# Designing a nanobody against UDP-glucose 4-epimerase

The target was UDP-glucose 4-epimerase from Cupriavidus sp. USMAA2-4.

Target sequence, possibly a single domain of the protein: MLGCLHNREASMANITLTTYRGIQVILEQKPGEDFCTGWIRYRDSRNGHPVSKPIQNDNGSSHFMSADDVVAAGRTLINTLFPAPE

Starting nanobody sequence: QVQLQESGGGLVQAGSSLRLACAATGSTSSILNMGWYRQAPGKQRGMVAIIDRYGDTDYADSVKGRFTISRDNAKNTVYLQMNSLKPEDTATYYCHALSVDFASGKLTINEYWGQGTQVTVSS

Computed backbone of the complex, before any changes:
């Protein structure tokens, strides 16, 4: 069958959901957990090393039940850390 | 299950434009992003453009300013407008969809690929 379907279960899954303003928004789930966590990943402008920062919801929790909520919160975090001109 | 159908490829002269389309059918509600990848003979498949359900896009450096990805949510279809085509853009272009779902508290990641459509740019 062409147009292949790839289906996998994660033992520790992470996946880049999107790249917003050049910064990765990453979804992660550890084995046995019924929630996901999210991270943004970028390079520190001072030393060029990769930095990962956790994404939190409005309540300060890092536990998400939706990839969409991770993306929304991740974009908010990126905008807070790196305010756009104008 | 998601099926992807590409269209719009062809043979064109350098400097011309093409518009690729990729229609998604099936269980499309879990699709988080869609995009285009390309592969030339002897090369690895590489990302060309991605658009997510929020409208955020990302492009390969080699196509920035020339290619534009867009989405029609009503048709579950993404488009790649390719302007100022160069011979180096010659490749098989593959539609890709990423589906992410939390059914029953378990993360399920599915990637779907189209069959590919050929784009050939002659000088």

All structures and binding effects described here came from computation rather than measurement.

## CDR1 and CDR2 at the target's strand and helix

The first candidate carried Y54W in the binder's CDR2, where the tyrosine rested against V71 on a target helix. In this variant, predicted recognition of the target was poorer than in the parent sequence. No reliable bound structure emerged, so the cause was uncertain, although the larger indole ring may have been hard to accommodate.

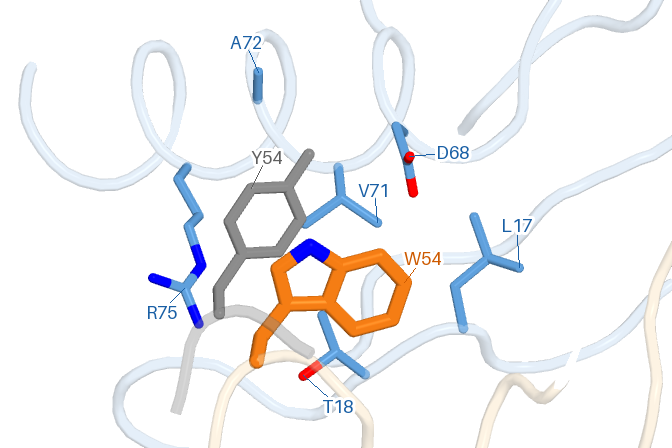
Binder substitution Y54W is shown with the old side chain in gray, the new one in orange and target residues, including D68, V71 and R75, in blue. These views use one predicted model apiece and draw its polar contacts as dashes; the description keeps to bonds found in a majority of the models.

In CDR1, L32V replaced a leucine that lay against L17 on a target strand. The candidate was predicted to be a regression from the parent sequence. It could not be placed on the target with confidence; valine, shorter and branched nearer the backbone, perhaps reached L17 less well.

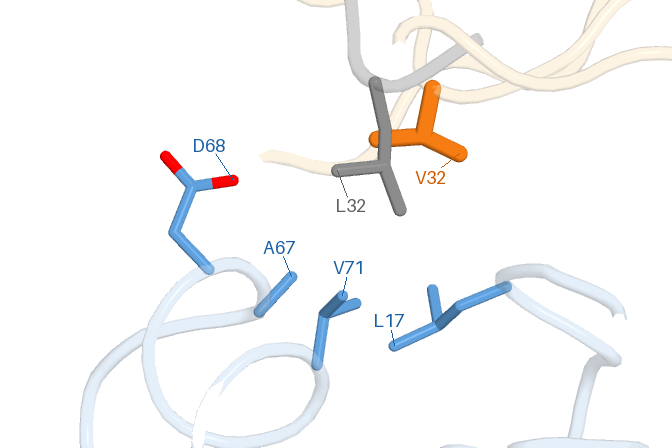
Binder substitution L32V is shown beside target L17, A67, D68 and V71.

L32N exchanged the same leucine, the neighbor of target L17, for a polar residue of similar size. Under this substitution, predicted affinity went up, and the candidate became the parent sequence. The asparagine kept the contact with L17 and added a hydrogen bond to its backbone. Elsewhere, binder D56 gained contact with target T19, and binder V100 with target L17. An amide can pair with the exposed backbone of a strand, which probably helped to seat the binder.

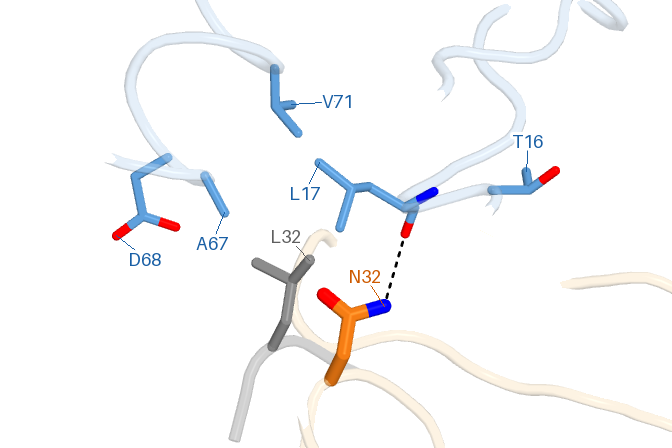
Binder substitution L32N is shown with target T16, L17, A67 and V71.

Y54D was tried on this new parent, in which binder Y54 touched target L17, T18, D68 and V71, formed a hydrogen bond with D68, and made another from its own backbone to target R75. The predicted change in binding was a large decrease. No dependable pose was found. Aspartate likely gave up the ring's packing while bringing a negative charge close to the acidic D68.

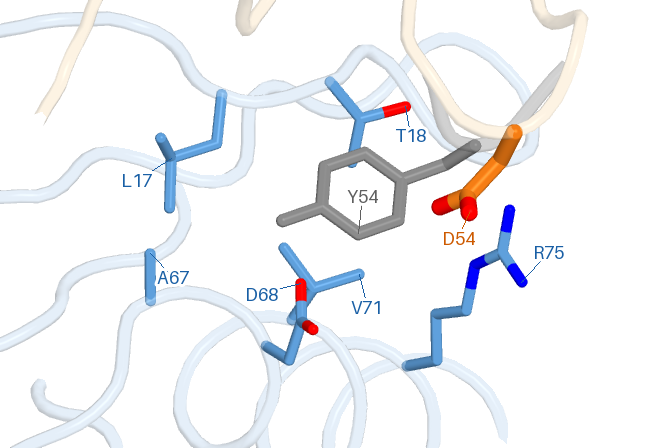
The Y54D variant is overlaid on the parent's pose near target L17, D68, V71 and R75.

## Polar contacts of CDR2 and CDR3

G105S added a side chain to a CDR3 glycine whose backbone was hydrogen-bonded to target Q29. The computation gave far weaker binding than for the parent sequence, with no trustworthy arrangement of the complex. Glycine fits tight spaces and adopts backbone angles that strain other residues, and the loop may have needed either property.

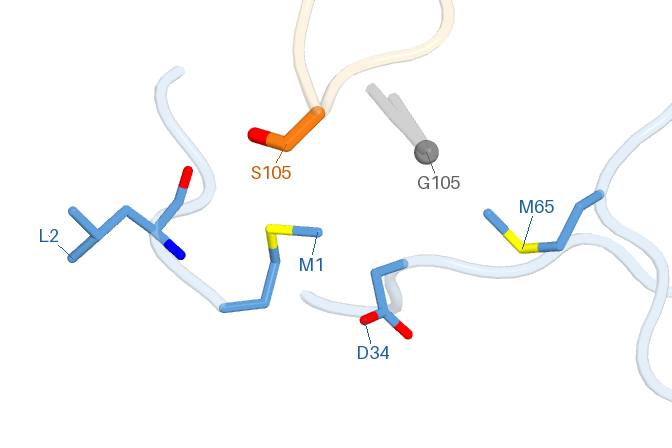
The G105S variant is laid onto the parent's pose beside target M1, L2, D34 and M65.

R53K altered the CDR2 arginine that formed a salt bridge with target D68. Predicted recognition in this variant was about equal to that of the parent sequence, and the arginine was retained. Lysine made the same salt bridge, suggesting that a positive charge on a long side chain was sufficient.

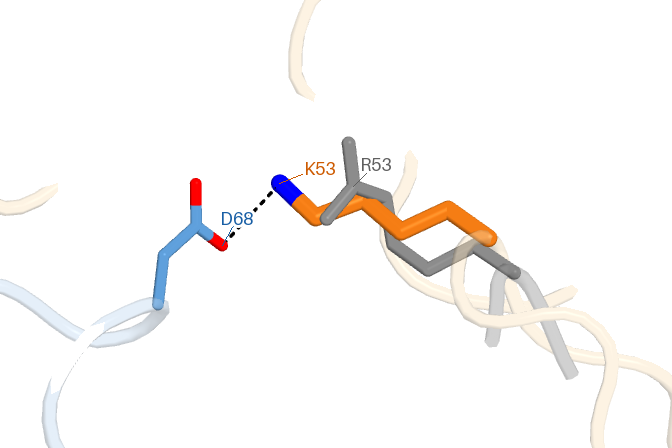
Binder substitution R53K is shown with target D68.

D56P replaced a CDR2 aspartate that hydrogen-bonded to target T18, touched T19 and formed a salt bridge with R75. The model rated it a large step back from the parent sequence and offered no convincing pose. Proline could supply neither the charge nor the side-chain hydrogen bond, and its ring may also have distorted the loop.

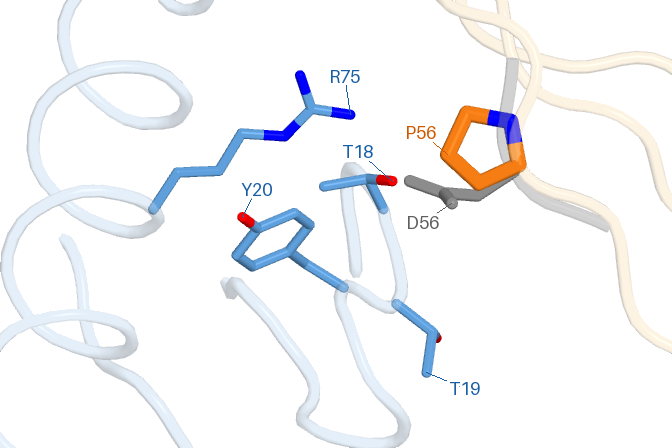
The D56P variant is overlaid on the parent's pose near target T18, T19, Y20 and R75.

In CDR3, N110S shortened an asparagine that only grazed N7 in a target loop. Expected affinity held roughly steady, and the substitution was not carried forward. The serine formed a hydrogen bond with N7, while binder L107 lost contact with target A13. These changes may have offset each other, or a bond at this peripheral site may have been worth little.

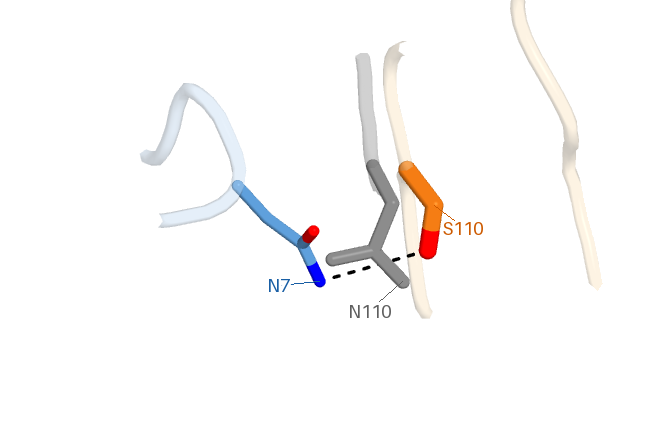
Binder substitution N110S is shown with target N7.

## The surface around target L17, V71 and R75

N32F put an aromatic ring in place of the binder asparagine that touched target L17 and bonded to its backbone. The modelled effect was a decrease in binding relative to the parent sequence. Phenylalanine contacted target L17, A67 and V71, and binder F102 reached target Q29, but the hydrogen bond to L17 disappeared. Binder Y54 also lost its contacts with target L17 and T18 and its backbone bond to R75. The new ring seemed to gain its packing at a neighbor's expense.

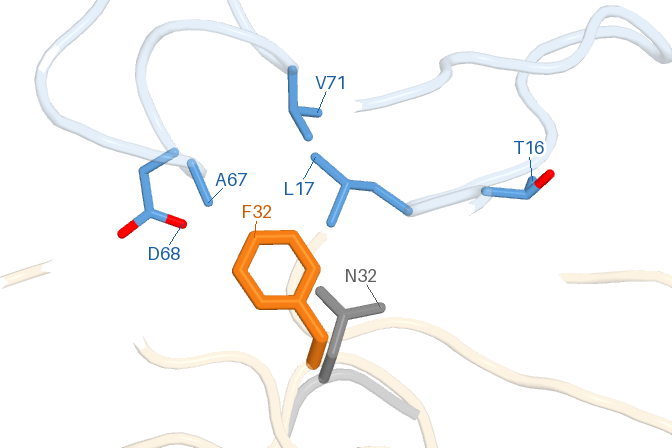
Binder substitution N32F is shown among target L17, A67, D68 and V71.

Y54F removed only the hydroxyl from the binder tyrosine, a residue that lay against target L17, T18, D68 and V71 and bonded to D68 and R75. Binding was computed to be weaker than that of the parent sequence. The phenylalanine kept only the contact with V71. The hydroxyl's bond to D68 had probably held the ring where it could make its other interactions.

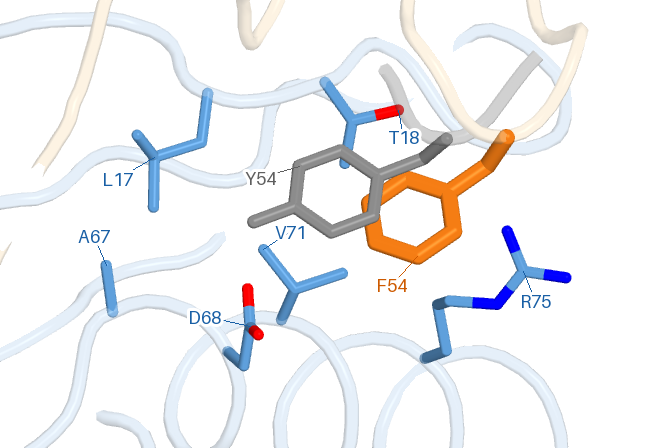
Binder substitution Y54F is shown with target L17, T18, D68, V71 and R75.

D56M placed a flexible, uncharged side chain where the binder aspartate had engaged target T18, T19 and R75. In this variant, predicted recognition was far poorer than in the parent sequence, and the bound geometry remained unresolved. Because methionine and proline both fared badly, loss of the carboxylate was a simpler explanation than backbone rigidity alone.

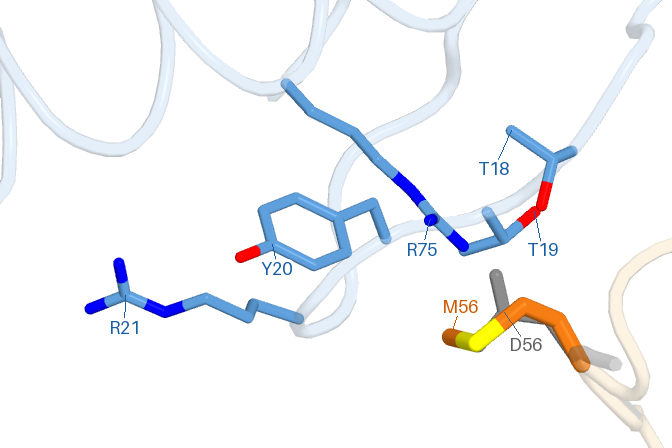
The D56M variant is laid onto the parent's pose beside target T18, T19, Y20 and R75.

## The hydrophobic contacts of CDR3

F102Y added a hydroxyl to the binder phenylalanine that nestled against target loop residues F35, C36 and M65. The prediction was a large regression from the parent sequence, and no pose could be assigned with confidence. This largely nonpolar patch may have offered the hydroxyl neither room nor a hydrogen-bonding partner.

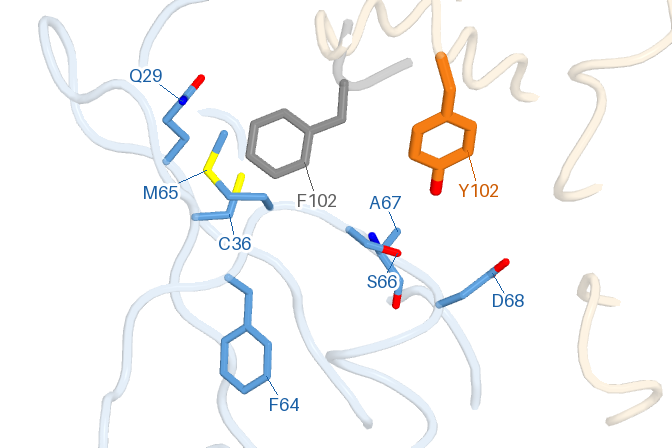
The F102Y variant is overlaid on the parent's pose near target Q29, C36, M65 and S66.

V100K introduced a lysine where the binder valine touched target L17. Under this substitution, predicted affinity fell sharply below that of the parent sequence. No reliable complex was available to inspect, but a long, charged side chain would probably have been costly to bury against a leucine.

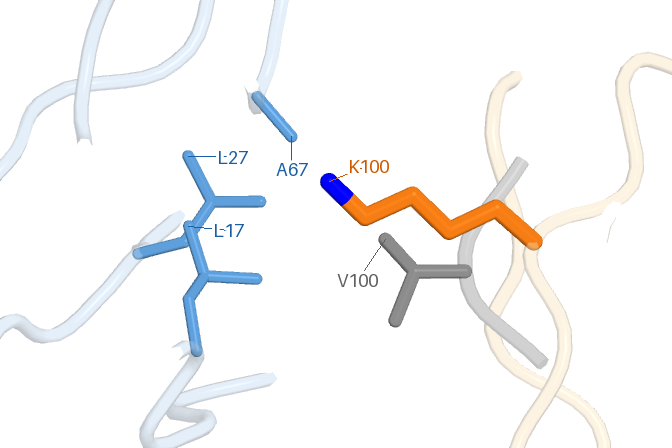
The V100K variant is laid onto the parent's pose beside target L17, L27 and A67.

F102I exchanged the binder ring that contacted target F35, C36 and M65 for a smaller, branched hydrocarbon. The predicted change in binding was an increase, and this candidate, which also carried L32N, became the parent sequence. Isoleucine kept the contacts with C36 and M65 and touched target S66 instead of F35, while the binder shifted on the target. A compact nonpolar group may have allowed a better fit, although the shift made the gain hard to assign to any one contact.

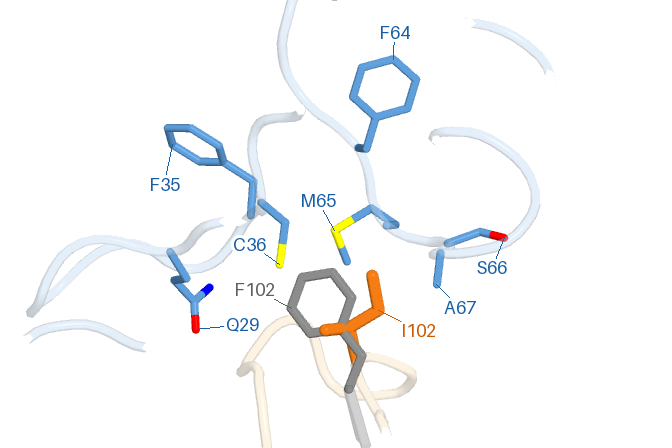
Binder substitution F102I is shown among target F35, C36, M65 and S66.

## CDR2 around target T18 and D68

Y54W was tested in the shifted complex, where the binder tyrosine touched target L17, T18 and V71 and hydrogen-bonded to D68. Computed binding was far weaker than for the parent sequence, and no credible pose emerged. Tryptophan was bulkier and lacked the hydroxyl, so it probably could not reproduce the tyrosine's fit against D68.

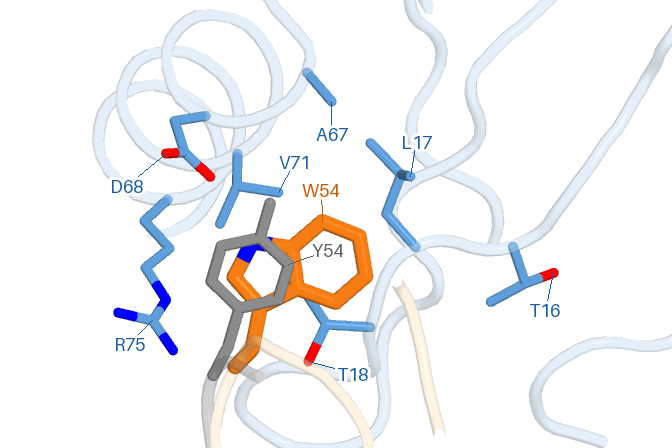
The Y54W variant is overlaid on the parent's pose near target L17, T18, D68 and V71.

D52S replaced a binder aspartate that both touched and hydrogen-bonded to target T18. Predicted recognition improved over the parent sequence, and the substitution was carried forward. Serine preserved both interactions with T18, while binder D56 gained contact with target Y20 and recovered its hydrogen bond to T18 and salt bridge to R75, both absent from the shifted complex. A smaller, neutral neighbor may have relieved crowding or charge repulsion around D56.

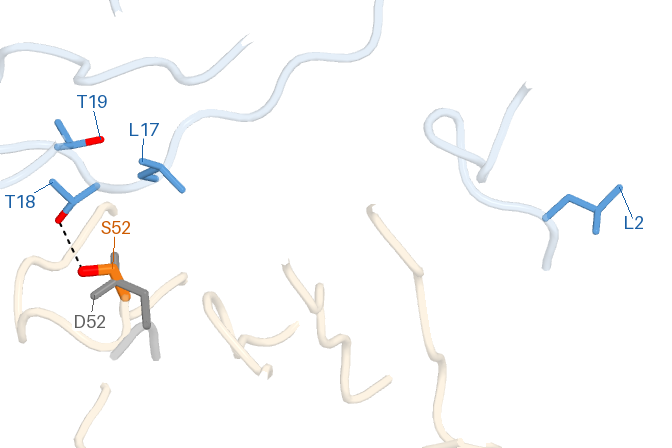
Binder substitution D52S is shown with target L17, T18 and T19.

With S52 in place, Y54W was tried again. The binder tyrosine now lay against target T18, D68 and V71, with a hydrogen bond to D68 and a backbone bond to R75. The candidate was predicted to fall far behind the parent sequence, and its position on the target was uncertain. The changes elsewhere had apparently done nothing to make this site suit tryptophan.

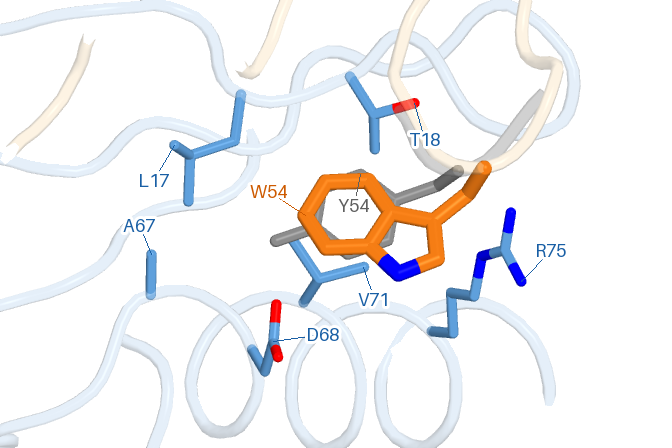
The Y54W variant is laid onto the parent's pose beside target T18, D68, V71 and R75.

## The interface as a whole

The best design combined L32N, D52S and F102I. It was predicted to bind far better than the starting nanobody, and its interface was modelled with confidence.

Final nanobody sequence: QVQLQESGGGLVQAGSSLRLACAATGSTSSINNMGWYRQAPGKQRGMVAIISRYGDTDYADSVKGRFTISRDNAKNTVYLQMNSLKPEDTATYYCHALSVDIASGKLTINEYWGQGTQVTVSS

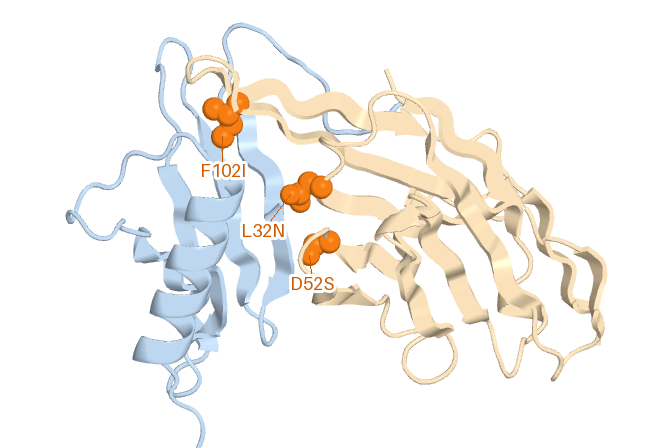
The whole final complex is shown with the target in pale blue, the binder in pale orange and the side chains changed by L32N, D52S and F102I as orange spheres.

Along the target strand bearing L17 and T18, the predictions favored small, neutral hydrogen-bonding residues on the binder: N32 for the backbone of L17, and S52 for T18. Toward the target helix, they favored complementary charges, with arginine or lysine at binder position 53 facing D68 and aspartate at 56 facing R75. At binder position 54, tyrosine surpassed every alternative tried, probably because it supplied both a ring to cover target V71 and a hydroxyl to engage D68.

In CDR3, the predictions favored compact hydrophobic residues, with V100 against target I15 in the final complex and I102 against target C36, M65 and S66. They also favored glycine at 105, whose backbone bonded to target Q29. Binder L98 and I109 added packing on target I15, and binder L107 lay against target A13, L27, Q29 and C36, although these three binder positions were never varied.

The changes to avoid, according to the predictions, were valine or phenylalanine at binder position 32, replacement of Y54 or D56, a side chain at 105, and a charge at 100 or a hydroxyl-bearing ring at 102. Extra contacts alone did not ensure better predicted binding; the favored side chains suited the local chemistry and left their neighbors able to engage the target.